Q: The target is a glyoxalase from Dyadobacter: MSENTEILLSLRPVIETEPAINPSEKFQNETLRPILKFQNDTLIRVVRQYAFNRKTKLSQLTEADKKLYITNVLRQDIKLHSLLKGIVIGHFTEEEWLIYIAHEADVNRRISNLILQRLLSNLAEL

The starting nanobody, numbered sequentially along its chain, is: QVQLVETGGGLVQPGGSLRLSCTASGFSFRLYPTTWYRQAPGKQRELVAVIYGLKGEINYTDSVRGRFTISRDNTKNMVYLQMNSLKPEDTAVYYCNVAVILSWGQGTQVTVSS

Folding the sequences together gives this model.
Amino acid sequence: MSENTEILLSLRPVIETEPAINPSEKFQNETLRPILKFQNDTLIRVVRQYAFNRKTKLSQLTEADKKLYITNVLRQDIKLHSLLKGIVIGHFTEEEWLIYIAHEADVNRRISNLILQRLLSNLAEL
Amino acid sequence: QVQLVETGGGLVQPGGSLRLSCTASGFSFRLYPTTWYRQAPGKQRELVAVIYGLKGEINYTDSVRGRFTISRDNTKNMVYLQMNSLKPEDTAVYYCNVAVILSWGQGTQVTVSS
């Protein structure tokens, strides 16, 4: 067992979760959501800097235009998307990594959806 | 492969007590959240009690608060659910589960009836 495991787990906020029988949904609720909550500000900062570097005045857009912008850049810019996913994946313990690779496609889809949902629920901070 | 085993269920009269135990081979309960769930016939599985990771914070569903106590013994690598003042509505199959264990045990039946 890695010394890193205790450190990674100590960072996570306590989140009440719904029971889940589906393995990928269980992993989403018990692992992905706490990590995303912990890294909330980091995800926001990455997107703000991305927009700044491309001369998009994100804070001046309407809420509807912010939603469209965020949705489009996450869909179209593979490098941005991979960076944001890497922030999440980098918090996995060894045990969580093994779950991830066993269910990789479904977990990746869930990570992508949760990142988008979190950014869209924080439009005021963008 | 980690297996969860729940024990300690049985038939008990209203007002009685039972202590459920949860074990897992090849796994340490100290690090990851452990949750007791229950499922009554024809109902969805519901959360009963949780003990969170390293700090050991505890939460209960409202219907058992004050009657049930979740605990963890890291030396024996066991998680327990002490159930007191049992009521017929507590009748269910009880399951334990841990955040990184995707499979479920068979559960342990608790029946509260006169």

A: All structures here are modelled, and their effects on binding are computed rather than measured.

Q: The binder's R30, in CDR1, forms a salt bridge with target E6, and N97, in CDR3, hydrogen-bonds to target K26. What does R30->Y + N97->D do?

A: Predicted binding is about the same, so the starting design remains the current lead. Y30 finds no stable partner, while D97 forms a salt bridge with target K26 but sits near the similarly charged target E30. Gains and losses may cancel.

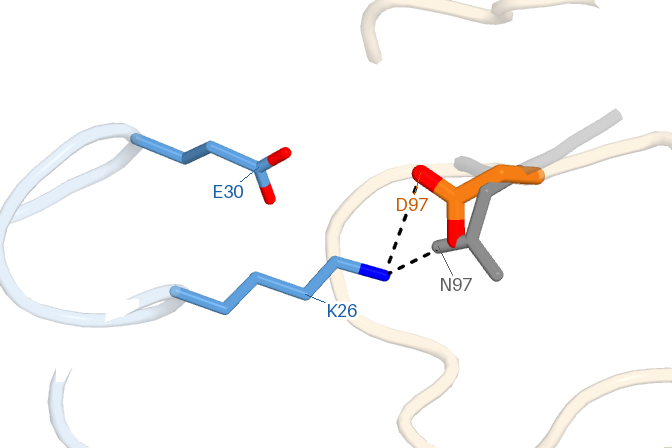
N97->D beside target K26 and E30, with the old side chain gray, the new one orange and target residues blue. In every panel, a dashed line is a polar contact in that particular model; the description keeps to bonds found in a majority of the models.

Q: In CDR1, L31 rests against target E6, while Y32 lies on target L9 and hydrogen-bonds to target T93 and E95. In CDR3, V98's backbone bonds to target K26. What about L31->N + Y32->N + V98->Y?

A: This is expected to hurt, and the modelled placement becomes uncertain. Asparagine probably cannot replace tyrosine's ring and reach, though any of the mutations could be responsible.

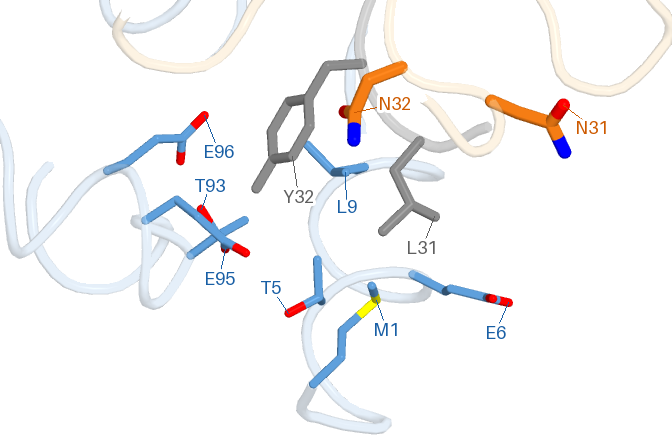
Y32->N and L31->N, overlaid on the earlier pose, near target E6, L9, T93 and E95.

Q: And L31->F + Y32->H + E57->D, which alters the same CDR1 pair and a CDR2 residue that grazes target V14?

A: It is a poorer predicted binder, with no reliable pose. Histidine keeps a ring but may fall short of tyrosine's hydrogen-bond partners, and phenylalanine may crowd its site.

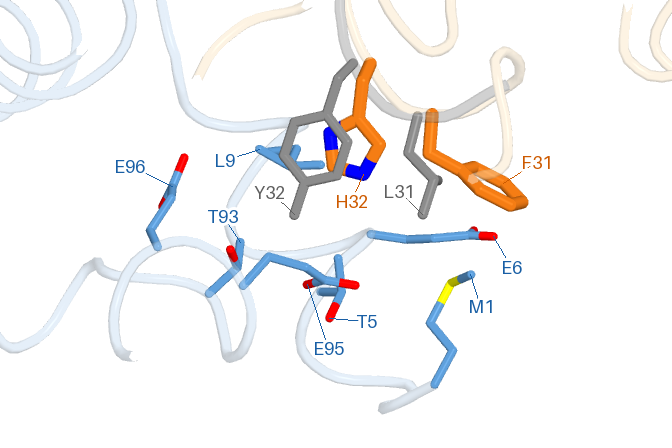
Y32->H and L31->F, overlaid on the earlier pose, near target E6, L9, T93 and E95.

Q: In CDR3, A99 touches target E30 and bonds through its backbone to target K26, V100 meets target E95, and I101 brushes K26. How does A99->S + V100->L + I101->K fare?

A: The set is expected to hurt, and its placement is unclear. One possibility is repulsion between the new lysine and target K26.

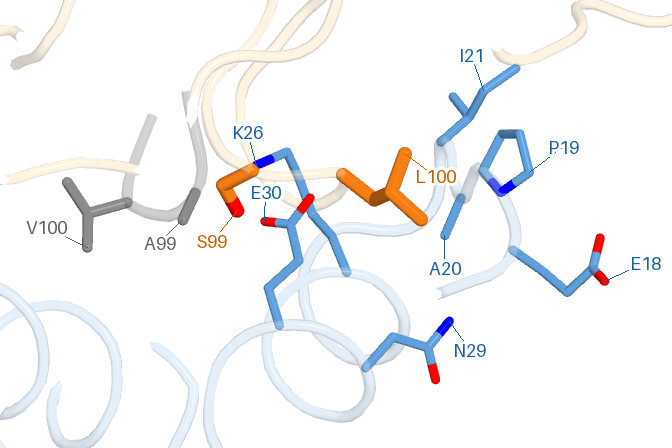
V100->L and A99->S, overlaid on the earlier pose, with target P19, K26 and E30.

Q: P33->K + A99->H + I101->S changes two of those residues, plus a CDR1 proline with no lasting target contact. What happens?

A: This is a better predicted binder and becomes the current lead. K33 forms a salt bridge with target E30. H99 lies against E30 and hydrogen-bonds to its backbone and to target T31 and E96, while S101 bonds to target K26 through backbone and side chain. Polar groups seem to suit this charged patch, though no single mutation can take the credit.

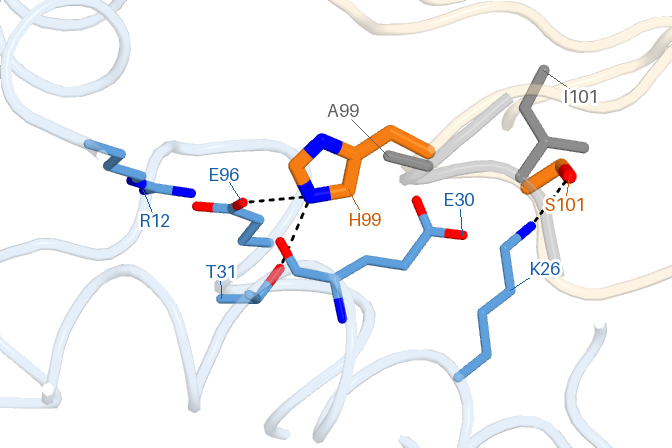
A99->H and I101->S among target K26, E30, T31 and E96.

Q: The binder's G26, in CDR1, skims target E95, and Y32 engages target L9, T93 and E95. What comes of G26->K + Y32->V?

A: It is expected to hurt badly, and no dependable pose emerges. Valine cannot make tyrosine's side-chain hydrogen bonds, and losing glycine may also strain the loop.

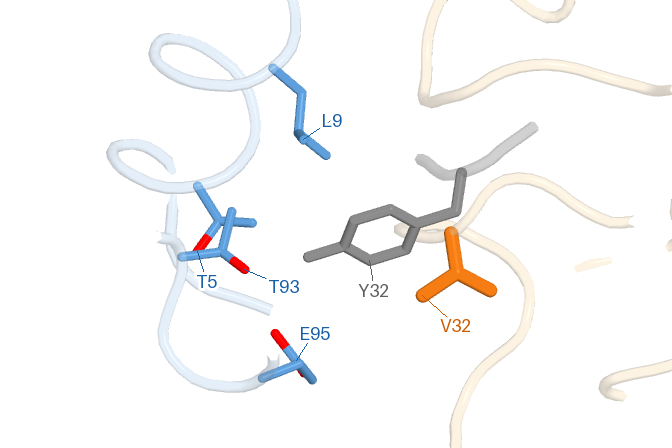
Y32->V near target T5, L9, T93 and E95.

Q: N97 and S101 both hydrogen-bond to target K26. What about N97->Q + S101->E?

A: The variant is a far poorer predicted binder, without a trustworthy placement. Glutamate complements lysine in charge, but both replacements are longer and may overshoot a closely fitted site.

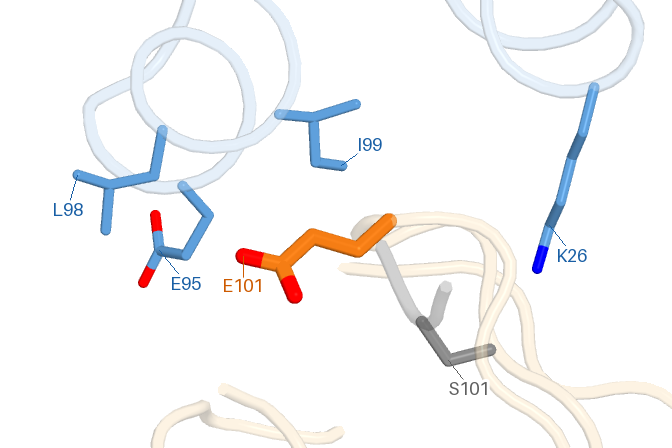
S101->E, overlaid on the earlier pose, with target K26, E95, L98 and I99.

Q: R30 pairs with target E6, and L31 leans on it. How does R30->F + L31->F compare?

A: It is expected to hurt, and the pose is in doubt. Phenylalanine offers the glutamate neither a charge nor a hydrogen bond, and adjacent rings may be too bulky.

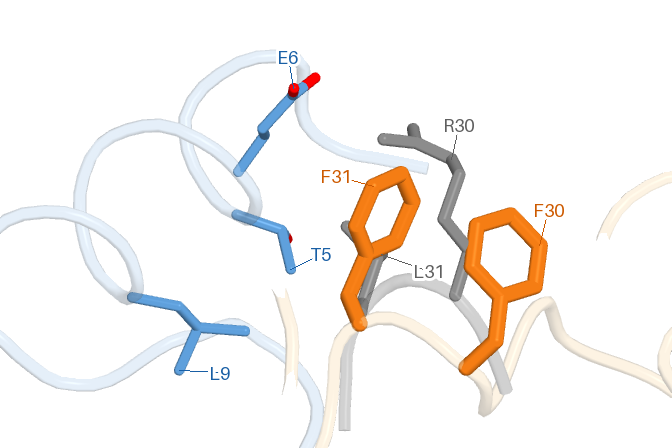
L31->F and R30->F beside target T5, E6 and L9.

Q: Y52, in CDR2, covers target V14, and N97 bonds to target K26. What does Y52->W + N97->Y do?

A: It gives a poorer predicted binder with no settled position. Both side chains grow, so crowding is a plausible cause.

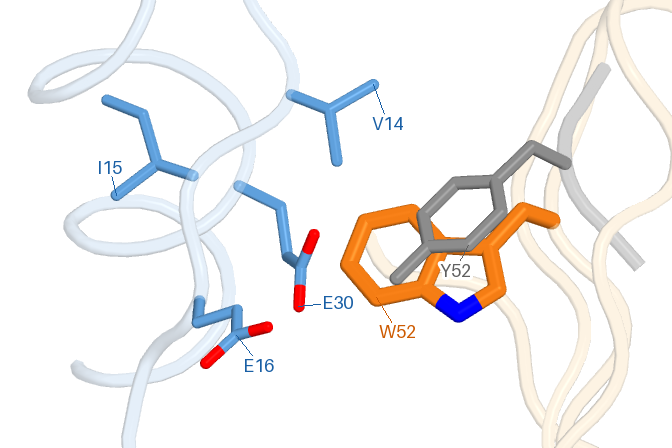
Y52->W near target V14, I15, E16 and E30.

Q: R30 has its salt bridge to target E6, and V100 sits against target E95 and I99. What about R30->Y + V100->I?

A: The pair is expected to help and becomes the current lead. Y30 both rests on E6 and hydrogen-bonds to it, and neighboring L31 reaches target T5. I100 keeps valine's partners and may fill the space more fully. The mutations' separate contributions are unknown.

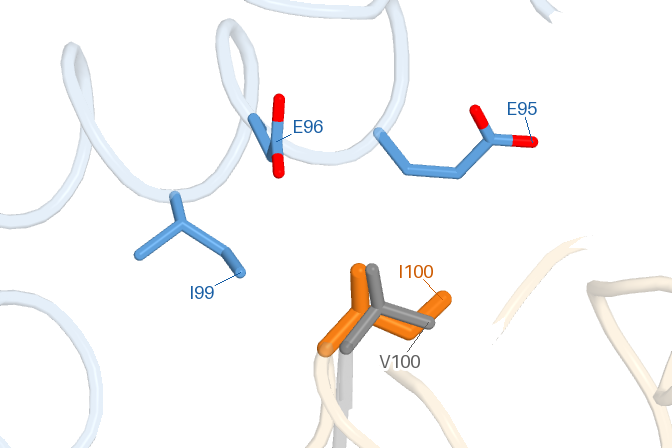
V100->I beside target E95, E96 and I99.

Q: Y52 and, marginally, E57 touch target V14, while L102 in CDR3 meets target P23, I99 and H103. How does Y52->R + E57->H + L102->P fare?

A: This is a poorer predicted binder. R52 still touches V14, but H57 and P102 hold no steady contact. Despite some new packing elsewhere, V98 loses its bond to target K26 and H99 its bond to the backbone of target E30, suggesting that proline disturbs CDR3.

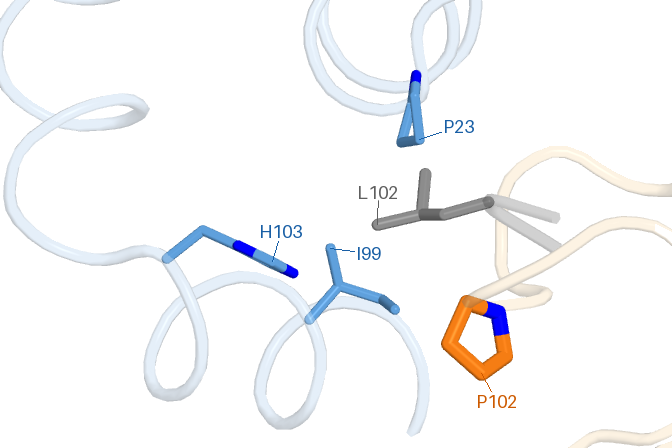
L102->P with target P23, I99 and H103.

Q: What does N97->D do alone, at the asparagine that hydrogen-bonds to target K26?

A: It is expected to help, and D97 joins the current lead. Aspartate turns the hydrogen bond into a salt bridge with almost no change in size. The close approach to target E30 seen in the first variant is absent, perhaps because the binder's K33 now engages that glutamate.

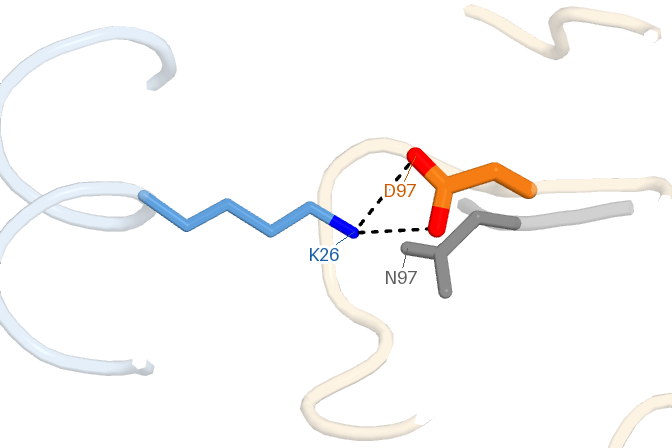
N97->D next to target K26.

Q: What about G26->K + Y32->P, replacing the glycine near target E95 and the tyrosine on target L9, T93 and E95?

A: The result is a much poorer predicted binder whose placement is unresolved. Proline removes the aromatic ring and hydroxyl and constrains the backbone. Both variants with G26->K also lose Y32, so the blame cannot be divided.

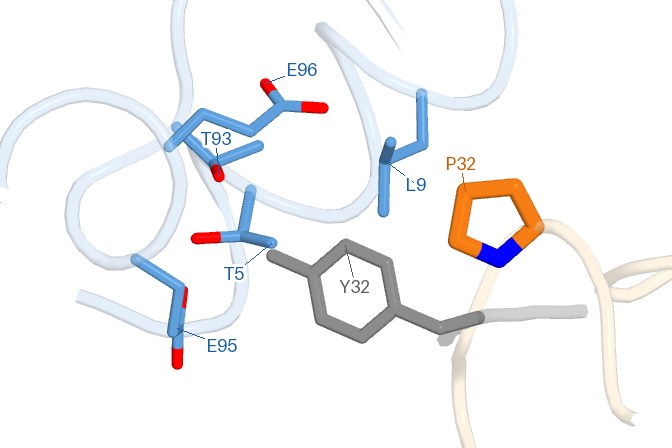
Y32->P, overlaid on the earlier pose, near target L9, T93 and E95.

Q: Y52 lies on target V14, and S101 bonds to target K26. What follows from Y52->F + S101->K?

A: It is expected to hurt. F52 keeps the V14 contact, but K101 retains only the backbone bond and brings a positive charge near K26. That makes position 101 the likelier cause.

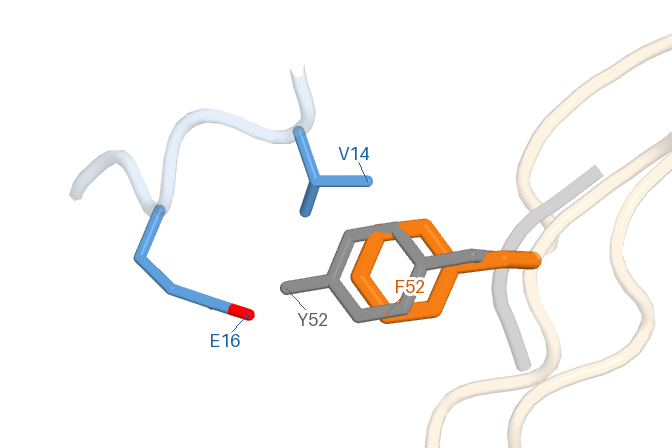
Y52->F beside target V14 and E16.

Q: In the current lead, L102 rests on target I99. What about L102->I?

A: Predicted binding is essentially unchanged, and leucine stays. I102 touches target P23 as well as I99, so this hydrophobic patch appears to accept either shape.

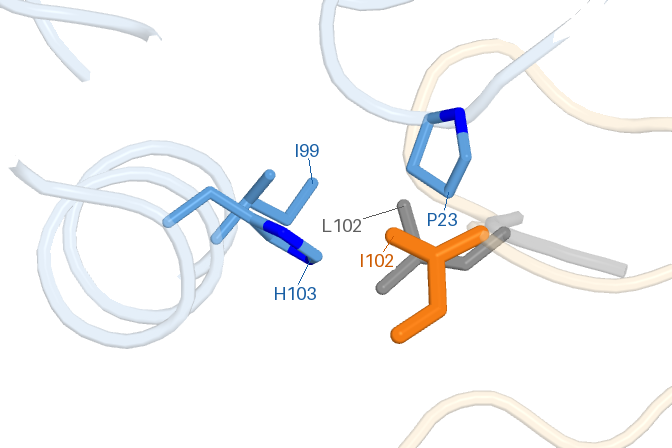
L102->I with target P23, I99 and H103.

Q: And S101->D, where serine's backbone and side chain both bond to target K26?

A: That is a poorer predicted binder. D101 keeps the backbone bond, but loses the side-chain bond and forms no salt bridge. With lysine and aspartate both losing that bond, serine's small hydroxyl seems to matter more here than charge.

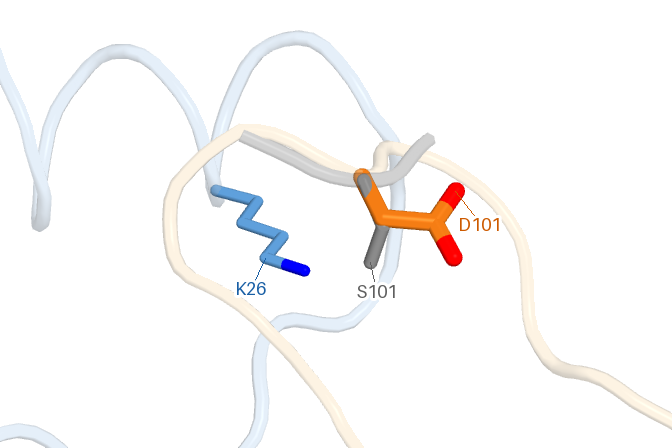
S101->D next to target K26.

Q: In CDR2, I58 has no regular target contact and N59 only just reaches target E16. What does I58->T + N59->K do?

A: It is expected to help, and both mutations enter the current lead. K59 forms a salt bridge with E16, while T58 stays off the target. The longer, positive side chain probably explains the gain, although it is not tested alone.

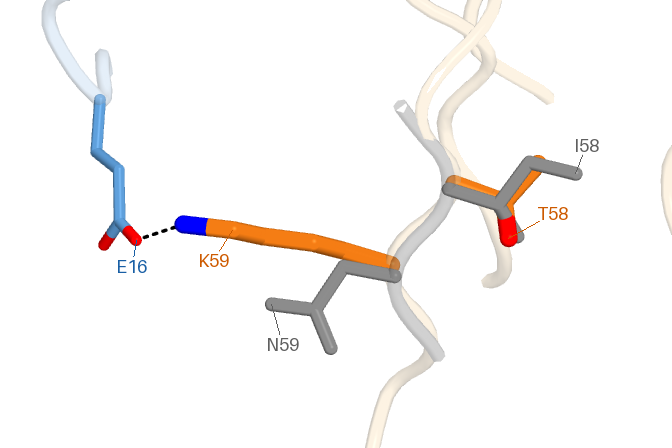
N59->K and I58->T near target E16.

Q: K33 bonds to target T17 and pairs with target E30, and H99 engages target E30, T31 and E96. What about K33->P + H99->A?

A: Restoring these starting residues is expected to hurt severely, leaving no convincing pose. Neither side chain can make those polar bonds, which suggests that K33 and H99, taken together, anchor the interface.

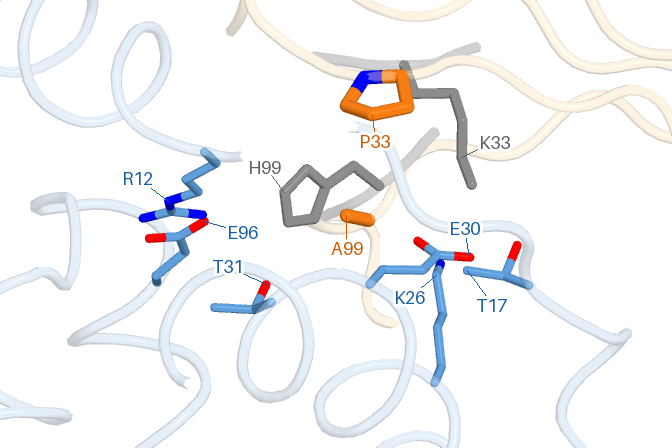
H99->A and K33->P among target T17, E30, T31 and E96.

Q: L31 nestles against target T5, E6 and L9. How does L31->I fare?

A: It is a poorer predicted binder and is not kept. I31 touches the same residues, but Y30 stops packing against E6, and D97 lies close to the negative target E30. Branching nearer the backbone may shift the fit slightly.

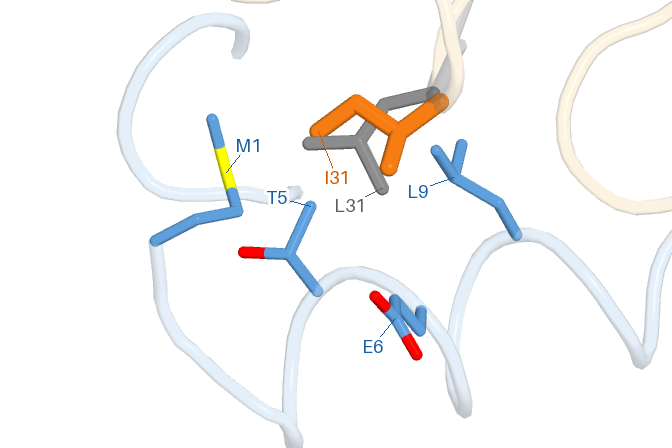
L31->I beside target M1, T5, E6 and L9.

Q: Which design is best overall?

A: The one carrying R30->Y + P33->K + I58->T + N59->K + N97->D + A99->H + V100->I + I101->S. It is a far better predicted binder than the start, with a confidently modelled interface: QVQLVETGGGLVQPGGSLRLSCTASGFSFYLYKTTWYRQAPGKQRELVAVIYGLKGETKYTDSVRGRFTISRDNTKNMVYLQMNSLKPEDTAVYYCDVHISLSWGQGTQVTVSS

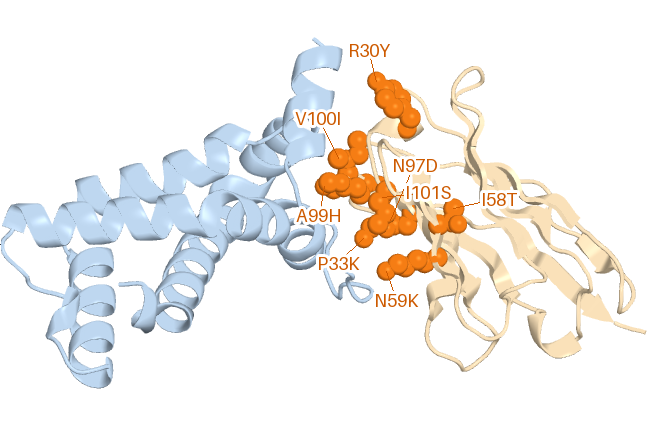
The whole final complex, with the target pale blue, the binder pale orange and side chains that differ from the start as orange spheres.

Q: What does this target want from a binder?

A: The predictions favor well-fitted polar partners for its charged residues: K33 and H99 around target E30, K59 opposite target E16, and short D97 and S101 at target K26, which also bonds to V98's backbone.

They also favor close packing around those bonds. Y30, L31 and L54 cover the target helix bearing E6 and L9, and Y32 reaches from L9 to target T93 and E95. Y37 sits on target P19, Y52 on target V14, and I100 and a leucine or isoleucine at 102 on target I99.

The predictions argue against isoleucine at 31, aspartate at 101, and undoing K33 and H99 together. On evidence from combined mutations only, they also disfavor replacing Y32, enlarging 97, putting glutamate or lysine at 101, and proline at 102.